# Exploring a minibinder's interface with a WXG100 protein

The target is a Streptomyces protein, a WXG100 family type VII secretion target.

Target sequence: MASNISGADLEALNKLVNHFKSQKMNLESVFSGLNSASDESQAYWTGPLADKFRHEWASMKPHLQKIVDLLHEAHQASHTNHQNIHRATHGH

Starting binder sequence: MASLREELVELIRRLLSLAAILREEEAEEDGDPPIEEFYELVLRAARDLARIFLSMPPGGGDEAEYRFAERVMDAYERVLEELRRRR

Structure prediction before any mutation:
């Protein structure tokens, strides 16, 4: 696959690479905000529901890291594929 | 890519579950302002993840997952409208 990728396909792939990078950054910002809000809630929110919420939020943090890692892998795979196609079309 | 889609859907579901906990607390506390603000933030996060899901390249993906993400977007807009009316 990919050996017949045109210049337009390379541009589309590059946009995809930049899109994943942008989405990774947005996700990190969103989750940083949620983490801060959860920490701050300790000052005004206690009781069984609060304990349940903060426990569930804490259990989600590895899942967040997994998604960040998957976005990074998608970005790296797209970037590597773009570089390989570029070298194949311009290096020889 | 299918793995990323699956993980996004699962994370959105978990965020909606967290929102439900905050909603239950809000009902008991008559809409405590800090809880109400936290509820909106959790829903916004779910909306932002749904937006990421919907922005991914189509590739014969699961129609039900796309419709789920669209419903999250719509639900967030309805909550924002309700909050504006109450304020």
């Amino acid at each position: 696959m990919a050996s017949n990728i045109s210049g337009a396909d390379l541009e589309a792939l590059n946009k995809l690479v930049n899109h994943f990078k942008s989405q990774k950054m947005n996700l990190e910002s969103v989750f940083s905000g949620l983490n801060s809000a959860s920490d701050e809630s300790q000052a005004y929110w206690t009781g069984p529901l609060a304990d349940k919420f903060r426990h569930e939020w804490a259990s989600m943090k590895p899942h967040l890291q997994k998604i960040v890692d998957l976005l990074h892998e998608a970005h790296q795979a797209s970037h590597t594929n773009h570089q390989n196609i570029h070298r194949a079309t311009h290096g020889h | 890519m299918a793995s990323l889609r699956e993980e996004l859907v699962e994370l959105i579901r978990r965020l909606l579950s967290l929102a439900a906990i905050l909603r239950e607390e809000e009902a008991e506390e008559d809409g405590d302002p800090p809880i109400e603000e936290f509820y909106e933030l959790v829903l916004r996060a779910a909306r932002d993840l749904a937006r990421i899901f919907l922005s991914m390249p189509p590739g014969g993906g699961d129609e039900a997952e796309y419709r789920f993400a669209e419903r999250v977007m719509d639900a967030y807009e309805r909550v924002l409208e309700e909050l504006r009316r109450r304020r």

All structures and binding outcomes here are computed predictions, not measurements.

## The first helix: binder positions 15, 18 and 22

Q: Is Leu18Phe predicted to disrupt the binder's association with the target?

A: Yes, predicted association is far weaker than for the starting design, our current lead. Binder Leu18 nestles among target Phe53, Glu56, Trp57 and Met60. A bulkier ring may not fit there, but the variant cannot be placed reliably on the target, so its contacts are unknown.

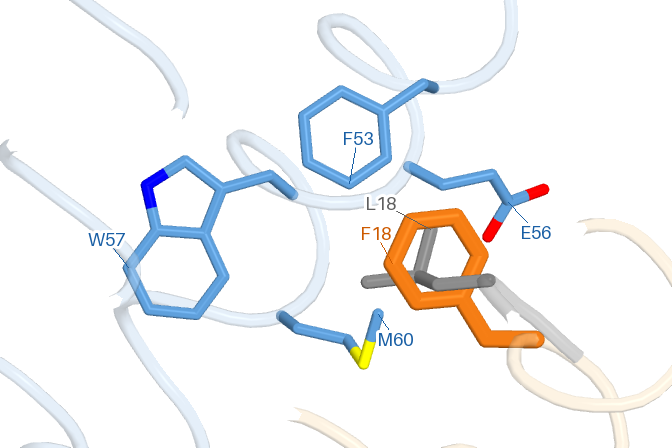
Leu18Phe, with the old side chain in gray, the new one in orange, and target Phe53, Glu56, Trp57 and Met60 in blue. Throughout, dashed lines are the polar contacts of just the one model drawn; some don't hold up in repeat predictions, and the text doesn't count them.

Q: Does Leu18Ile weaken or strengthen the binder's modelled grip?

A: It greatly weakens the modelled grip. Isoleucine still meets target Phe53, Trp57 and Met60 but misses Glu56, and contacts shift elsewhere. Taken with the phenylalanine result, this suggests that the site needs leucine's shape as well as its hydrophobicity.

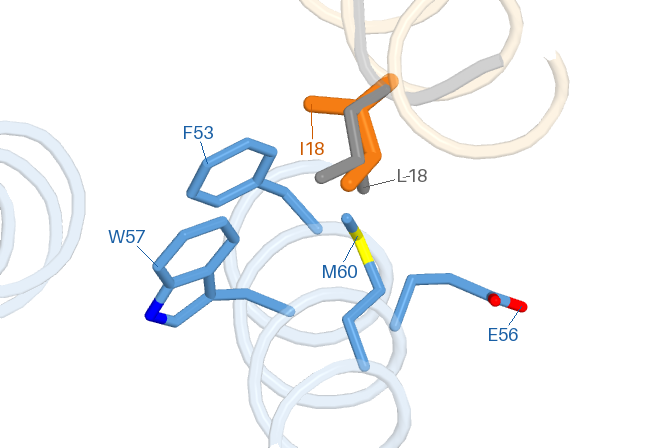
Leu18Ile beside target Phe53, Glu56, Trp57 and Met60.

Q: Does the Leu22Ser variant gain or lose predicted affinity?

A: It loses a great deal of predicted affinity. Binder Leu22 lies against target Trp45 and Phe53, whereas the serine variant yields no dependable arrangement of the complex. A small polar side chain probably covers these aromatic rings poorly.

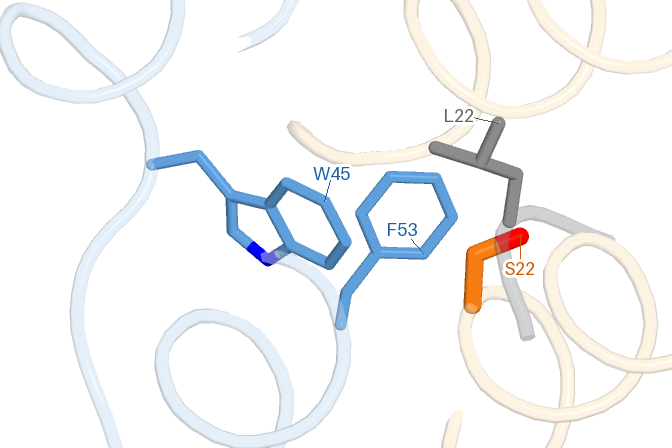
Leu22Ser beside target Trp45 and Phe53.

Q: Which way does the computed affinity move with Leu15Phe?

A: The computed affinity stays about level, and the mutation is not kept. Binder Leu15 touches target Met60, while phenylalanine also reaches Leu34, Trp57 and Leu64. However, binder Leu18 loses target Trp57 and binder Ile35 loses target Tyr44, which may cancel the gain.

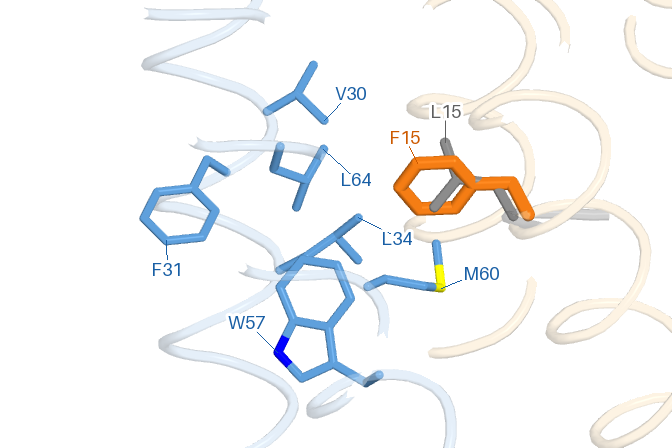
Leu15Phe among target Leu34, Trp57, Met60 and Leu64.

## Around target Tyr44, Trp45 and Phe53

Q: Is the Pro34Asp variant expected to bind less well than the current lead?

A: No, it is expected to bind better, and it becomes the current lead. Both proline and aspartate, early in the binder's second helix, rest against target Tyr44, so the contacts do not explain the gain. One possibility is that aspartate's negative charge suits the amino end of the helix.

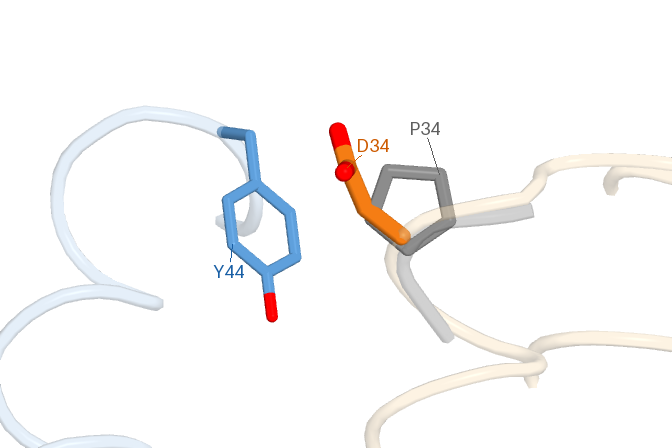
Pro34Asp beside target Tyr44.

Q: Does Leu22Ile disrupt the modelled association?

A: No, modelled association is essentially unaffected, and the lead keeps Leu22. Isoleucine preserves the contacts with target Trp45 and Phe53, while binder Leu41 picks up target Ala37. Position 22 appears less particular about shape than position 18.

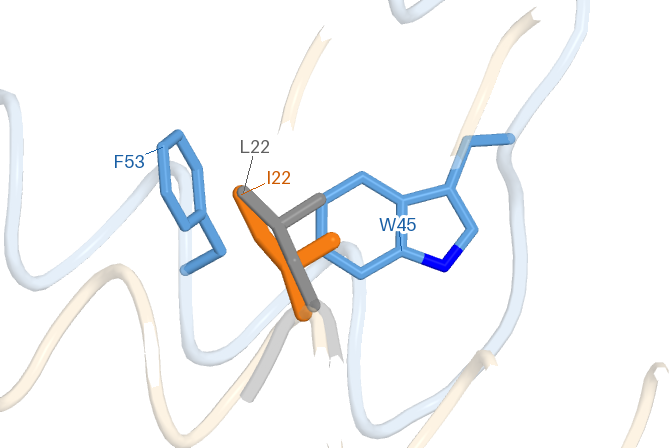
Leu22Ile beside target Trp45 and Phe53.

Q: Would Phe38Ile weaken or strengthen the predicted grip?

A: It weakens the predicted grip sharply. In the current lead, Phe38 on the second helix spans target Ala37, Ser38, Ser41, Trp45 and Phe53. Isoleucine retains only Trp45 and Phe53, and binder Ile21, Ile35 and Ala45 also lose contacts. The shorter, branched side chain seems unable to fill the ring's space.

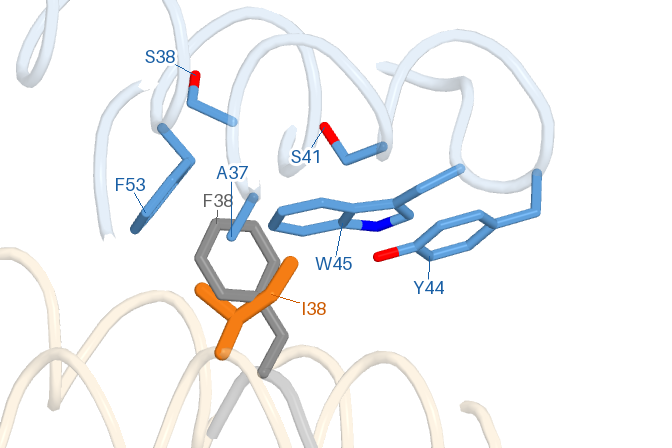
Phe38Ile with target Ala37, Ser38, Ser41, Trp45 and Phe53.

Q: Does the Phe38His variant gain or lose computed affinity?

A: It loses computed affinity by a wide margin. Histidine keeps target Ala37 and forms a hydrogen bond with Tyr44, but gives up Ser38, Ser41, Trp45 and Phe53. The smaller polar ring's new bond apparently cannot replace phenylalanine's broad packing.

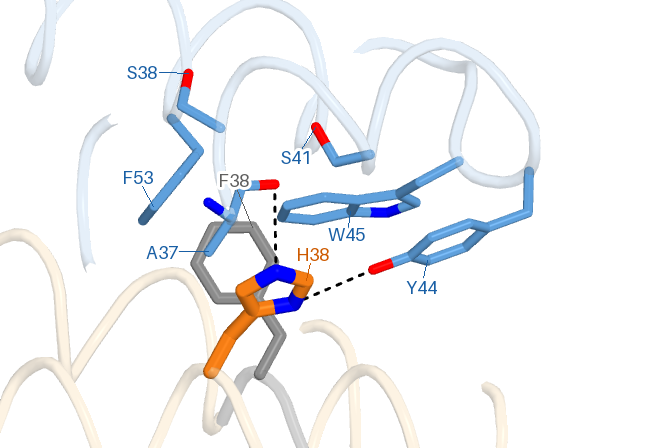
Phe38His with target Ala37, Ser41, Tyr44, Trp45 and Phe53.

## The second helix and the adjoining loop

Q: In which direction does Met56Asp move the predicted affinity?

A: Predicted affinity hardly moves, so Met56 stays. This binder loop position only grazes target His19 with either side chain, which may explain why a charge is tolerated. Binder Met1 loses its contact with target Phe20 at no evident cost.

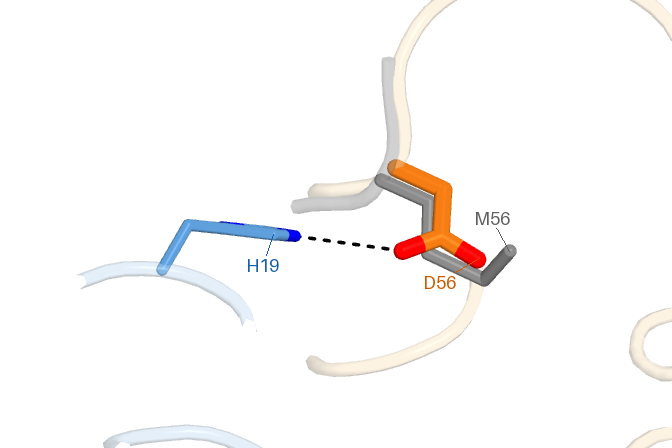
Met56Asp near target His19.

Q: Is the Ala45Asp variant predicted to bind less well than the current lead?

A: No, it is predicted to bind about as well, and it is not carried forward. Binder Ala45, in the second helix, touches target Leu34. Aspartate meets target Val30 instead, while binder Phe38 takes up the Leu34 contact, perhaps compensating for the shift.

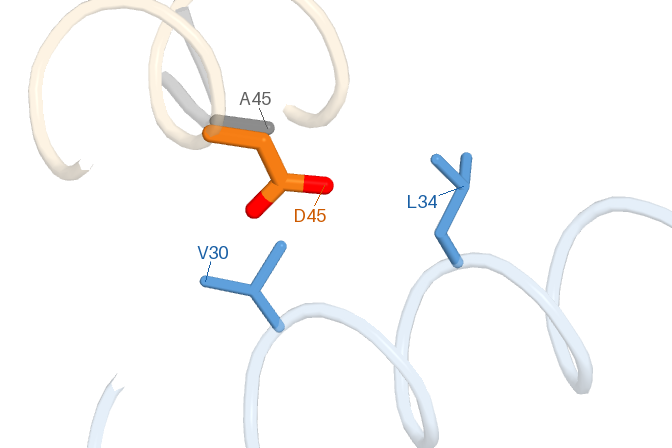
Ala45Asp beside target Val30 and Leu34.

## Across the two binder helices

Q: Is Leu22Val expected to disrupt association with the target?

A: No, association is expected to be much the same, and Leu22 remains. Valine still reaches target Trp45 and Phe53, while binder Leu41 gains target Ala37 and binder Ile52 gains target Asn26. A somewhat smaller side chain seems adequate here if it is hydrophobic.

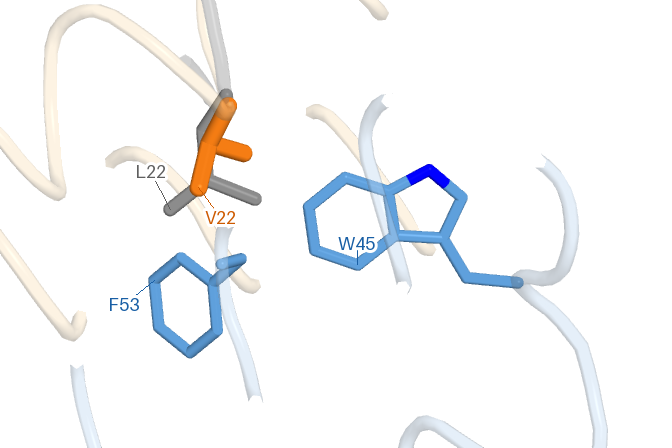
Leu22Val beside target Trp45 and Phe53.

Q: Does Ile52Gln loosen or tighten the modelled grip?

A: Neither: the modelled grip is essentially unchanged, and the lead keeps Ile52. Both side chains sit against target Gln23 from the second helix, and glutamine adds a hydrogen bond to that residue's backbone. The cost of taking an amide out of water, or the lost contact between binder Leu8 and target Ile67, may offset the bond.

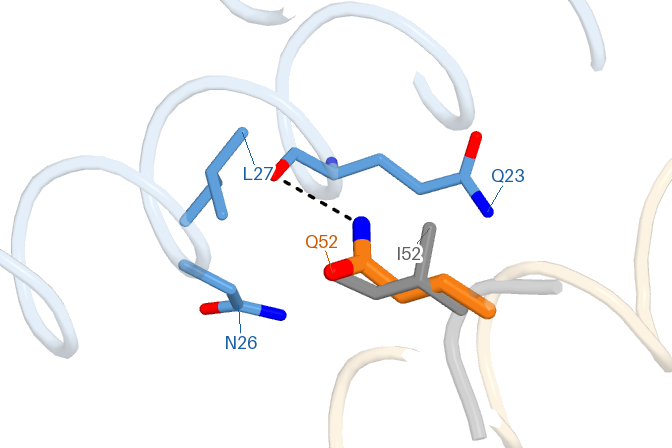
Ile52Gln with target Gln23, Asn26 and Leu27.

Q: Is the Leu11Gln variant predicted to gain or lose affinity?

A: It gains predicted affinity and becomes the current lead, carrying Pro34Asp with it. On the first helix, glutamine meets target His63, Leu64 and Ile67, just as leucine does, so local contacts do not explain the gain. On the second helix, binder Asp48 now hydrogen-bonds to target Asn26 and binder Ile52 reaches target Leu71. The benefit may come from a small change in how the binder sits.

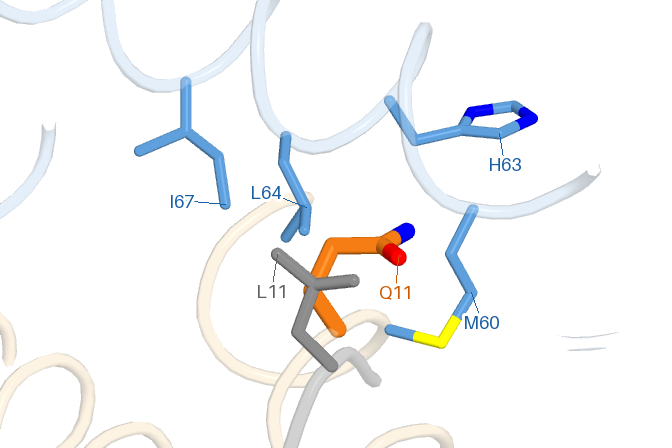
Leu11Gln among target Met60, His63, Leu64 and Ile67.

Q: Which way does Leu22Lys send the computed affinity?

A: The computed affinity moves steeply downward. Where leucine covers target Trp45 and Phe53, lysine only brushes Phe53. Binder Ile21 also loses target Trp45 and binder Glu24 loses target Leu49, although new contacts appear, including a backbone hydrogen bond between binder Asp34 and target Tyr44. Like serine, charged lysine seems a poor partner for this aromatic patch.

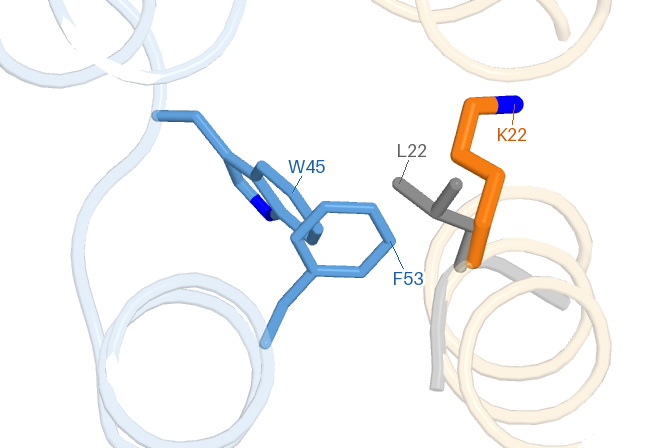
Leu22Lys beside target Trp45 and Phe53.

Q: Is the Phe38Tyr variant modelled to bind less well than the current lead?

A: Yes, its modelled binding is weaker. Tyrosine keeps target Ala37, Ser41 and Trp45 and hydrogen-bonds to Tyr44 and the Ala37 backbone, but loses Ser38 and Phe53. Binder Leu18, Ile21 and Ile35 also lose contacts with target aromatic residues. Accommodating the hydroxyl may pull the ring out of position.

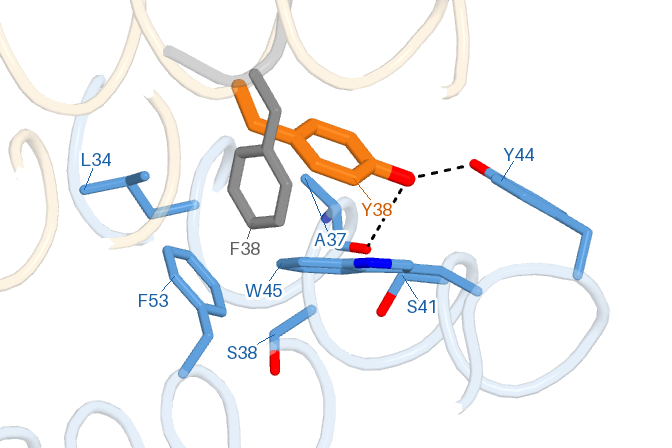
Phe38Tyr with target Ala37, Ser38, Ser41, Tyr44, Trp45 and Phe53.

Q: Does Ile35Phe disrupt the predicted association?

A: No, predicted association is about the same, and the mutation is not kept. Either side chain at this second-helix position lies against target Tyr44 and Trp45. There seems to be room for a ring, but it finds no new partner.

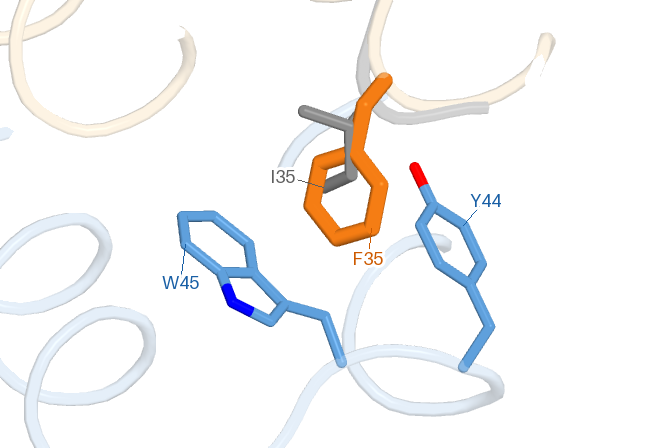
Ile35Phe beside target Tyr44 and Trp45.

## The interface as a whole

The best design overall carries Pro34Asp and Leu11Gln. It is predicted to bind far better than the starting design, and its interface is modelled with confidence.

Final binder sequence: MASLREELVEQIRRLLSLAAILREEEAEEDGDPDIEEFYELVLRAARDLARIFLSMPPGGGDEAEYRFAERVMDAYERVLEELRRRR

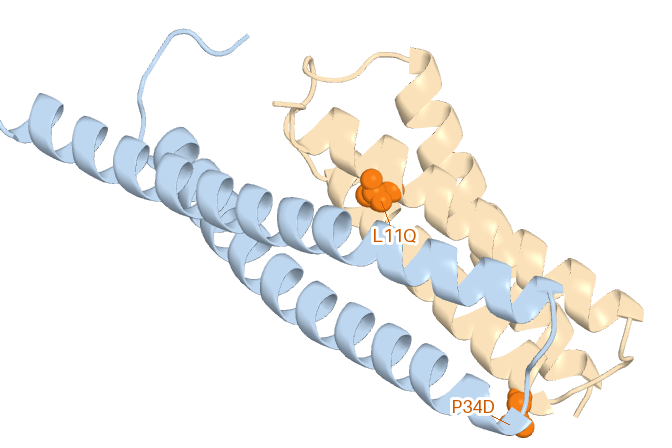
The final complex, with the target in pale blue, the binder in pale orange, and the Leu11Gln and Pro34Asp side chains as orange spheres.

The predictions favor a closely fitted hydrophobic center, with binder positions 18, 22 and 38 gathered around target Phe53 and reaching Trp45, Trp57 and Met60. Among the residues tried, position 18 does best with leucine and position 38 with phenylalanine, while position 22 accepts leucine, isoleucine or valine.

Beyond that center, the predictions favor aspartate at binder position 34 and glutamine at position 11, though the reasons are uncertain. They tolerate, without rewarding, phenylalanine at 15 or 35, aspartate at 45 or 56, and glutamine at 52.

To preserve predicted affinity, avoid reshaping binder Leu18, placing a polar or charged side chain at position 22, or trading the packing of Phe38 for a smaller side chain or extra hydrogen bonds.